The binder covers a largely nonpolar surface of the target, a protein FdhE homolog from Pseudomonadota, formed by several helices and edged by loops and acidic side chains. All structures and binding outcomes here come from computation, not measurement.

Target sequence: MTLSAHDDTAAAMAAAGLVPGQSPSPVRLPAAASVFKTRAARLRQLAEGHSLGDWLGFVATLSDAQQQRIDAAPGLTPGASPEQQWQSDLQALLALLQDQVPEPARPTLAALQQADAASLSALAERIVGGTMEADDMILAPFVMAALQVAWTRHAAGLDAASVAAPATAHSCPVCGSAPVAGVIHVGNESGGLRYLHCGLCHTAWHHVRATCVACGEGKEVSYRALDEREDGARAEACDTCHNYLKLLLAEKAPGLDPIADDMATLALDILVSEEGYQRIGINPFLLLGE

Starting design, an 84-residue minibinder: MSSRSLIAALVFQVAFYDFFFNGERLTKAQLDAVYEVFDEISGGGDPDSEETRRAAERLYRRLSKVSRKFLEFILEALRKELRR

Modelled complex:
């Protein structure tokens, strides 16, 4: 037996696709079967004893309706986009919710049921684009919930290997939205890594820690936390561009959901904004960014 | 400047919760009162002053239960300190 172990070993590693020191997976797509169900459970957990508990509980109900809708309509007509599907998702959500909203909110649902397609499209553009008017705010949770269903269905159906790395750290590689939060993960494969989470399609993408998501600066980044809280929420603030990223530590928040845990830690946002920082991205159910 | 933008957002959030859970729109005067309370506290005013307390009580009585919880949450948050 004649062996050329040097070349054979390198070839075997290359054939297996194993590269020592390989970078983390750049993109993680959402699991359509569980994302909204997991959120609803977390929101209900966080709502107990919370000052925002009534709103957290309502968004949990909304999340359950989102899960029911996405389960019932897992496939799309070939070639259809989220922009072509979300208004159908909205009508399905409104039907599911009509007996589950506060009585005073029922006219809001009726108004959305009666709105024409062009009006709904214009409203969605204002909400996603951060140019909401005061009258849009009452409609926004329902519109955003429908957009989340459509975009999450789309993202979940992609092949992760086909998703290009984002052009900038603050843009979701699937839908282009800014991240709602960053998460510091635990576990063997991704422990200590930061993934940025899209608030619209729930795609997550890796971004190196301690570097400003908005402007790329690394030397002017610092962290804020509330002294008496052990909920794992931090604000990563940049003194170059005066933006901050909500940062959630999975180690300190078992069952963490980026939307739910962001909502439950609003007090941090209030204080960081008082120090003159502006938030990167928006939470569709808090609408404080702008 | 960012404080002014935050105050406006918080005022809209109070109005949103009051309308969503209670069905009543706040009048312009009520919205101005919410803004004034937040502005006084954010501007370094004494949150325990008799004047601020009276303004907060008038606003508090007009808000729904859910909106009151949200106002109390904001006021409590504004008294906290960040750690670095």
């Amino acid at each position: 037996m004649t062996l050329s172990a040097h070349d054979d070993t390198a070839a075997a590693m290359a054939a297996a696709g194993l590269v020592p020191g390989q970078s983390p997976s750049p993109v993680r797509l959402p699991a359509a079967a569980s994302v909204f169900k997991t959120r609803a459970a977390r929101l209900r957990q966080l709502a107990e004893g919370h000052s925002l508990g009534d709103w957290l509980g309502f968004v949990a109900t909304l999340s359950d309706a989102q899960q029911q809708r996405i389960d019932a309509a897992p496939g799309l007509t070939p070639g259809a986009s989220p922009e072509q599907q979300w208004q159908s998702d909205l009508q399905a959500l409104l039907a599911l919710l009509q007996d589950q909203v506060p009585e005073p909110a029922r006219p809001t649902l009726a108004a959305l049921q009666q709105a024409d397609a062009a009006s709904l499209s214009a409203l969605a553009e204002r909400i996603v684009g951060g140019t909401m008017e005061a009258d849009d705010m009452i409609l926004a949770p329902f519109v955003m919930a429908a957009l989340q269903v459509a975009w999450t269905r789309h993202a979940a159906g992609l092949d992760a290997a086909s998703v290009a790395a984002p052009a900038t750290a603050h843009s979701c590689p699937v839908c282009g939205s800014a991240p709602v939060a960053g998460v510091i993960h635990v576990g063997n494969e991704s422990g200590g890594l930061r993934y940025l989470h899209c608030g619209l399609c729930h795609t997550a993408w890796h971004h190196v820690r301690a570097t400003c998501v908005a402007c790329g600066e690394g030397k002017e980044v610092s962290y804020r936390a509330l002294d008496e809280r052990e909920d794992g929420a931090r604000a990563e603030a940049c003194d170059t561009c005066h933006n901050y990223l909500k940062l959630l530590l999975a180690e300190k928040a078992p069952g963490l959901d980026p939307i739910a845990d962001d909502m439950a830690t609003l007090a941090l946002d209030i204080l960081v904004s008082e120090e003159g920082y502006q938030r990167i991205g928006i939470n569709p159910f808090l609408l404080l960014g702008e | 400047m960012s404080s002014r933008s935050l105050i406006a957002a918080l005022v809209f959030q109070v109005a949103f919760y009051d309308f969503f859970f209670n069905g009543e729109r706040l009048t312009k005067a009520q919205l101005d009162a919410v803004y004034e309370v937040f502005d006084e506290i954010s501007g370094g005013g004494d949150p325990d002053s008799e004047e601020t307390r009276r303004a907060a009580e008038r606003l508090y009585r007009r808000l729904s239960k859910v909106s009151r919880k949200f106002l109390e949450f904001i006021l409590e948050a504004l008294r906290k300190e960040l750690r670095r």

Binder helix 1 lies against the target's Trp55, Ile138 and their neighbours, while helix 4 runs from Asp54 to the helix bearing Ile270. The binder's tail follows target residues Arg224 to Asp227.

## Variant 1: G23T

G23T is expected to make a much weaker binder. The binder's Gly23, in the loop after helix 1, only grazes target Pro104, and the variant cannot be placed reliably. Branched threonine may crowd this turn or restrict a backbone that needs glycine's freedom.

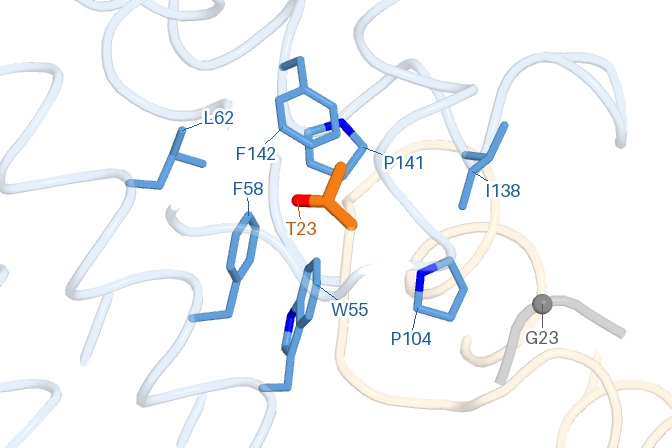
G23T near target Pro104, superimposed on the earlier pose, with the old side chain gray, the new one orange and target residues blue. In every panel, a dashed line is a polar contact in that particular model; the text follows the consensus of the predictions, so the two can differ.

## Variant 2: Q13E + G23P

With Q13E + G23P, the design is far less likely to bind, by the model. Gln13 in binder helix 1 lightly touches target Met137 and Leu286 to Leu288, and no dependable complex emerges after replacement. A charge beside these nonpolar residues could be costly, as could rigid proline in the turn; the effects cannot be separated.

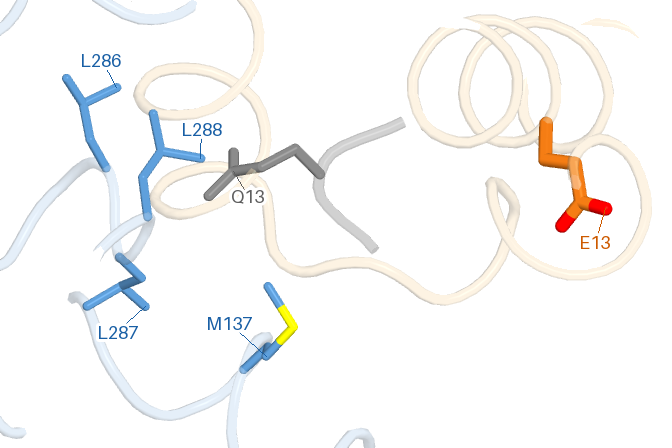
Q13E, superimposed on the earlier pose, beside target Met137, Leu286, Leu287 and Leu288.

## Variant 3: I74V + L78F + L82A

I74V + L78F + L82A is expected to reduce affinity sharply. In the running best, Ile74 and Leu78 of helix 4 cover target Ile270, and Leu82 in the tail rests against Arg224, Leu271, Val272 and Glu275. The variant's position is uncertain. Shortening two nonpolar side chains may leave gaps, but no single replacement can be blamed.

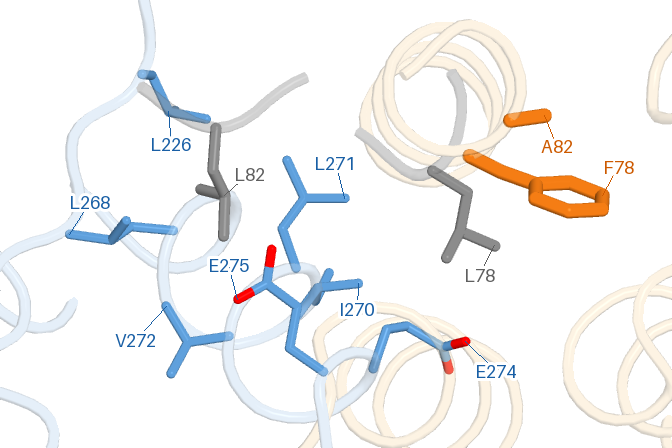
L82A and L78F, superimposed on the earlier pose, near target Ile270, Leu271, Val272 and Glu274.

## Variant 4: S42N

The modelled interface deteriorates greatly with S42N. Ser42 in binder helix 2 hydrogen-bonds to target Glu274, whereas the variant finds no convincing placement. Asparagine's longer polar side chain may fit poorly, although the contacts do not explain so large an effect.

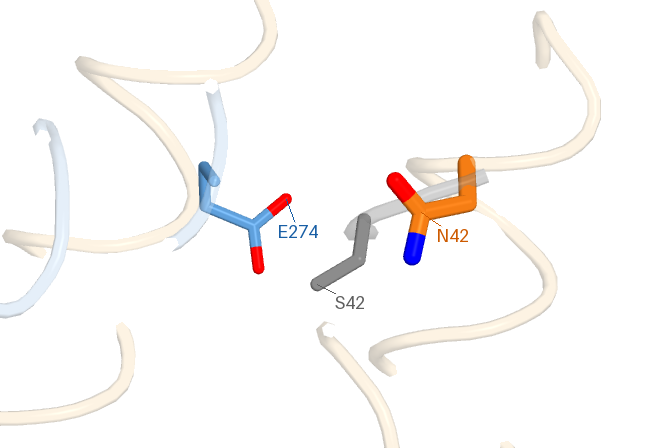
S42N beside target Glu274, superimposed on the earlier pose.

## Variant 5: S2E + L82V

S2E + L82V leaves expected affinity about the same. Near the binder's N terminus, Glu2 rests against target Gln278, which serine only brushed. In the tail, Val82 keeps Arg224 and Leu271 but no longer reaches Val272 or Glu275. The changes may offset each other or both be minor, and the starting design remains the running best.

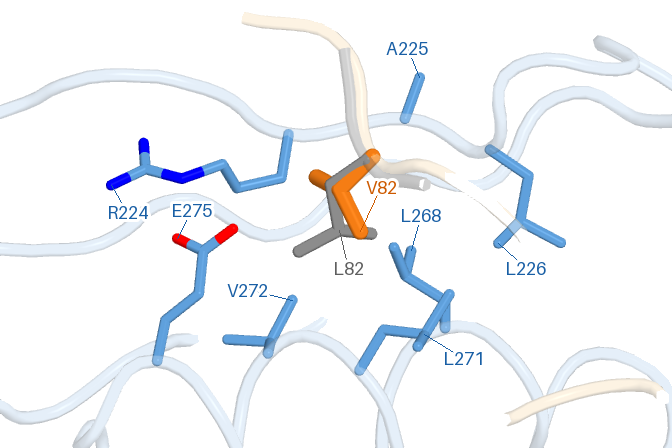
L82V among target Arg224, Leu271, Val272 and Glu275.

## Variant 6: L78F

L78F alone is expected to give a stronger binder, and it becomes the running best. Like leucine, Phe78 in helix 4 contacts target Ile270 and Glu274, but its broad ring probably covers them more fully. Binder Glu81 also gains a backbone hydrogen bond to target Asp227, while binder Arg84 loses its salt bridge to Glu275. The loss in variant 3 therefore probably involves the accompanying replacements.

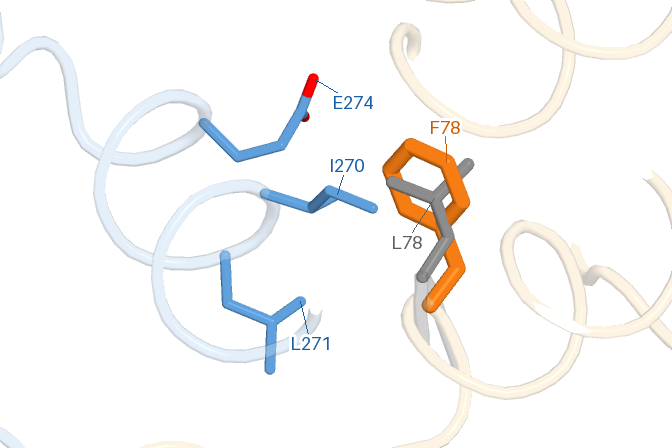
L78F beside target Ile270, Leu271 and Glu274.

## Variant 7: F16S + E81D

By the model, F16S + E81D makes binding much less likely. Phe16 in helix 1 sits among target Trp55, Ile138, Pro141 and Leu287, and the tail's Glu81 bonds through its backbone to the similarly charged Asp227. No reliable arrangement is found for the variant. Small, polar serine plausibly leaves a nonpolar cavity, though the shorter acid may contribute.

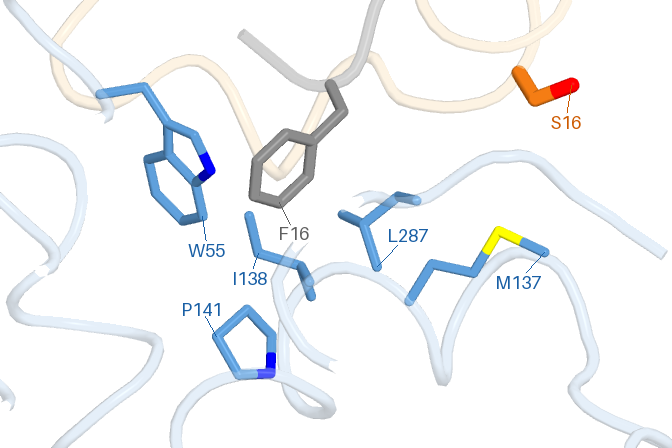
F16S, superimposed on the earlier pose, among target Trp55, Ile138, Pro141 and Leu287.

## Variant 8: F20L + F73Y

F20L + F73Y is expected to be a far weaker binder. Phe20 of helix 1 fills a pocket formed by target Trp55, Phe58, Pro102, Ala105, Ile138 and Phe142, while Phe73 of helix 4 meets Ser51, Leu266 and Ala267. The variant's placement is too uncertain to assign contacts. Leucine may underfill the pocket, but this pair alone cannot establish that.

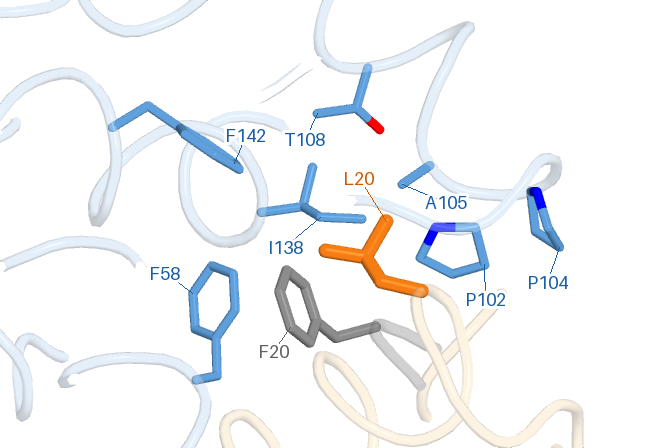
F20L near target Phe58, Pro102, Ala105, Ile138 and Phe142.

## Variant 9: S3K + E57R + F73Y

The modelled interface improves with S3K + E57R + F73Y, and all three are carried forward. Tyr73 keeps phenylalanine's contacts, adds target His50 and Leu52, and hydrogen-bonds to the backbone of Leu266 and Ala267. Neither Lys3 in helix 1 nor Arg57 in helix 3 holds a lasting target contact, although Ser3 had brushed Glu274. The tyrosine hydroxyl is a plausible cause, but added positive charge may also suit this acidic target.

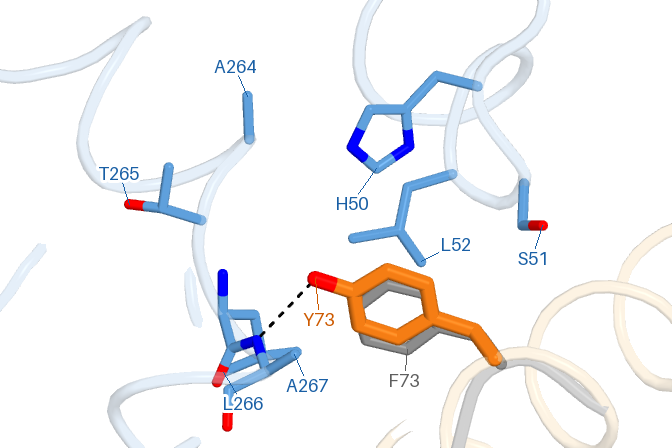
F73Y among target His50, Ser51, Leu52, Leu266 and Ala267.

## Variant 10: F20L

On its own, F20L is expected to reduce affinity severely. Of the pocket residues that surround the binder's Phe20, leucine retains only Phe58. Binder Tyr17 gains interactions with target Asp54 and Trp55, but Met1 loses its backbone bond to Tyr277 and Leu6 leaves Ser273, suggesting that helix 1 shifts. Nonpolar character alone seems insufficient for this pocket, which could also account for variant 8.

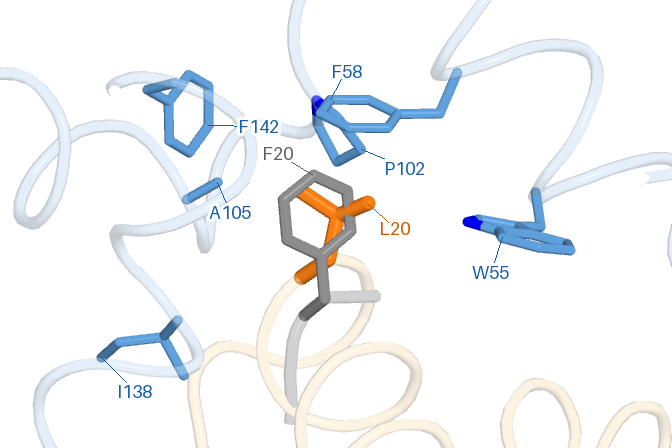
F20L among target Trp55, Phe58, Pro102, Ala105, Ile138 and Phe142.

## Variant 11: Y73L + L82E

With Y73L + L82E, the modelled interface deteriorates markedly. Leu73 keeps target Ser51, Leu52 and Leu266 but loses His50, Ala267 and the hydrogen bonds. Glu82 abandons leucine's site, perhaps because an acid is unwelcome beside Leu271, Val272 and Glu275. Binder Phe16 and Phe78 also lose Pro141 and Ile270, respectively, and new contacts from binder Gln13 and Lys69 do not compensate. Either replacement could be responsible.

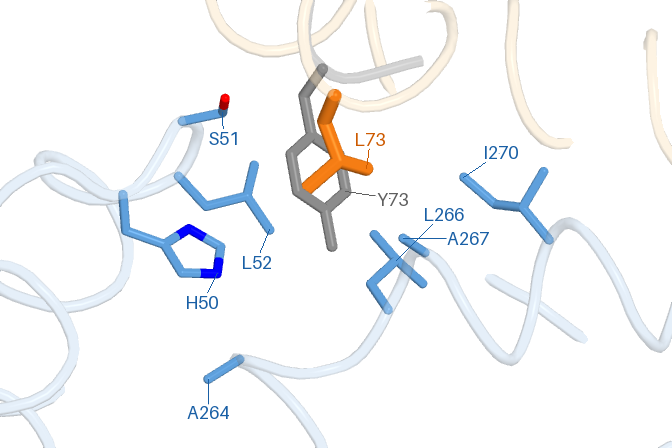
Y73L near target His50, Ser51, Leu52, Leu266 and Ala267.

## Variant 12: L6V + F19R + N22I

L6V + F19R + N22I, all in helix 1, is expected to be a weaker binder. The shorter Val6 retains target Ser273 but loses Glu274. Arg19 keeps phenylalanine's contact with Ile138 and adds a salt bridge to Asp135, while Ile22, like asparagine, only skims Pro104. Reduced nonpolar coverage may outweigh the new charge pair, though the individual contributions are unresolved.

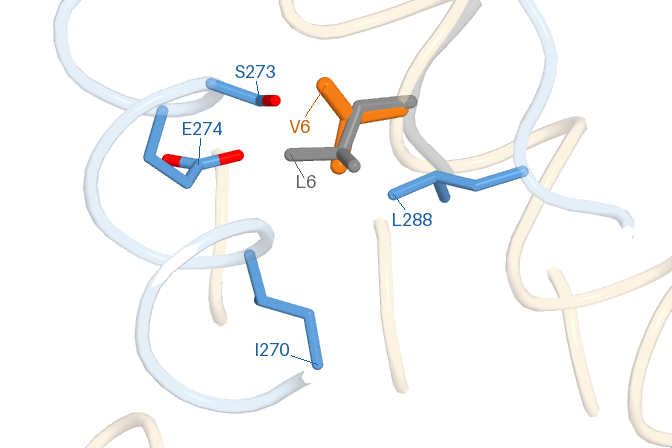
L6V near target Ile270, Ser273 and Glu274.

## Variant 13: F20H + R83L

F20H + R83L is much less likely to bind, by the model, and yields no trustworthy complex. Histidine puts a smaller, polar ring in the nonpolar pocket occupied by binder Phe20. In the tail, Arg83 had hydrogen-bonded to the backbone of target Ala225 and Asp227, and leucine has no side-chain donor. Poor pocket filling would agree with variant 10, but the tail may matter too.

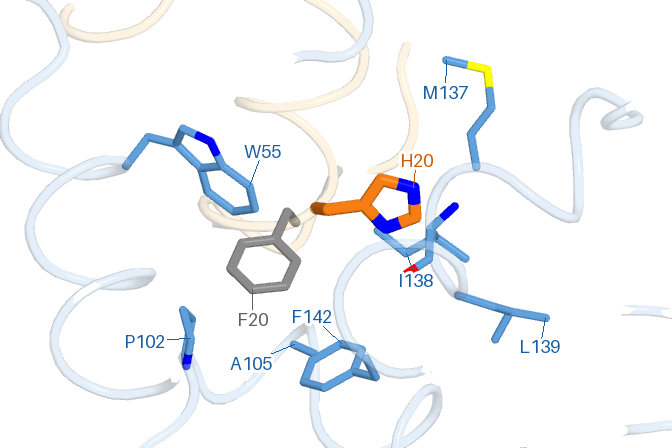
F20H, superimposed on the earlier pose, among target Trp55, Pro102, Ile138 and Phe142.

## Variant 14: A9K + S42V

A9K + S42V is expected to enhance affinity, and both replacements are kept. Ala9 in helix 1 hardly reaches target Leu287 and Leu288, whereas Lys9 lies along Leu288 and forms a salt bridge with Glu290, suiting its long chain and charged tip. Val42 gives up the hydrogen bond to Glu274, so that bond appears dispensable here. Binder Phe78 gains Leu271, and Phe70 loses Leu266. Lysine offers the clearer explanation, but neither replacement is tested alone.

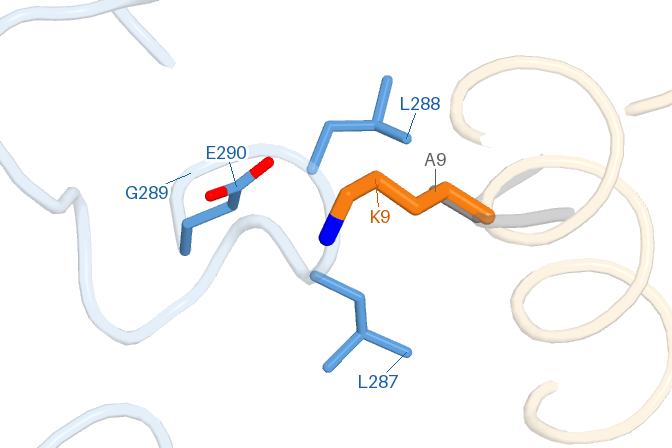
A9K beside target Leu287, Leu288 and Glu290.

## Final design and target preferences

Variant 14 is the best design overall, combining S3K + A9K + S42V + E57R + F73Y + L78F. It is expected to be a far stronger binder than the starting design, and its interface is predicted with confidence.

Final sequence: MSKRSLIAKLVFQVAFYDFFFNGERLTKAQLDAVYEVFDEIVGGGDPDSEETRRAARRLYRRLSKVSRKFLEYILEAFRKELRR

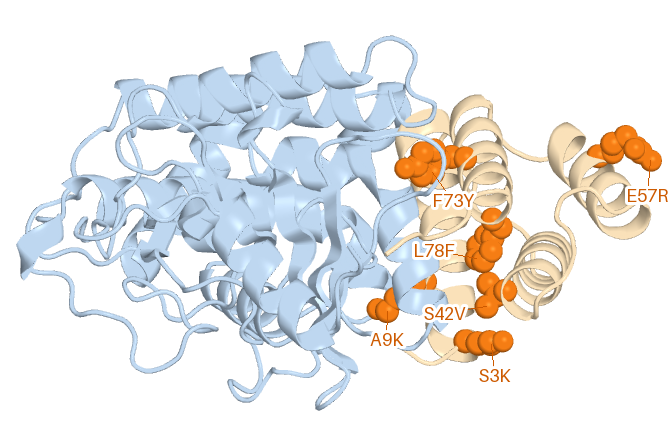
The final complex, with the target pale blue, the binder pale orange and side chains that differ from the start as orange spheres.

The predictions favor large aromatic side chains at the centre of the interface: binder Phe20 in the pocket between target Trp55 and Phe142, Phe16 beside it, and Phe78 over Ile270 and Leu271. Single replacements support the choices at 20 and 78. Combined replacements suggest tyrosine at binder position 73, to hydrogen-bond with the backbone of target Leu266 and Ala267, lysine at 9, to reach Glu290, and a nonpolar residue such as leucine or valine at 82.

The predictions disfavor leucine at binder position 20, threonine in place of Gly23, and asparagine at 42, where serine and valine are accommodated. Less certainly, they argue against polar side chains at 16 and 20, proline at 23, alanine or an acid at 82, and trading nonpolar coverage for a peripheral salt bridge.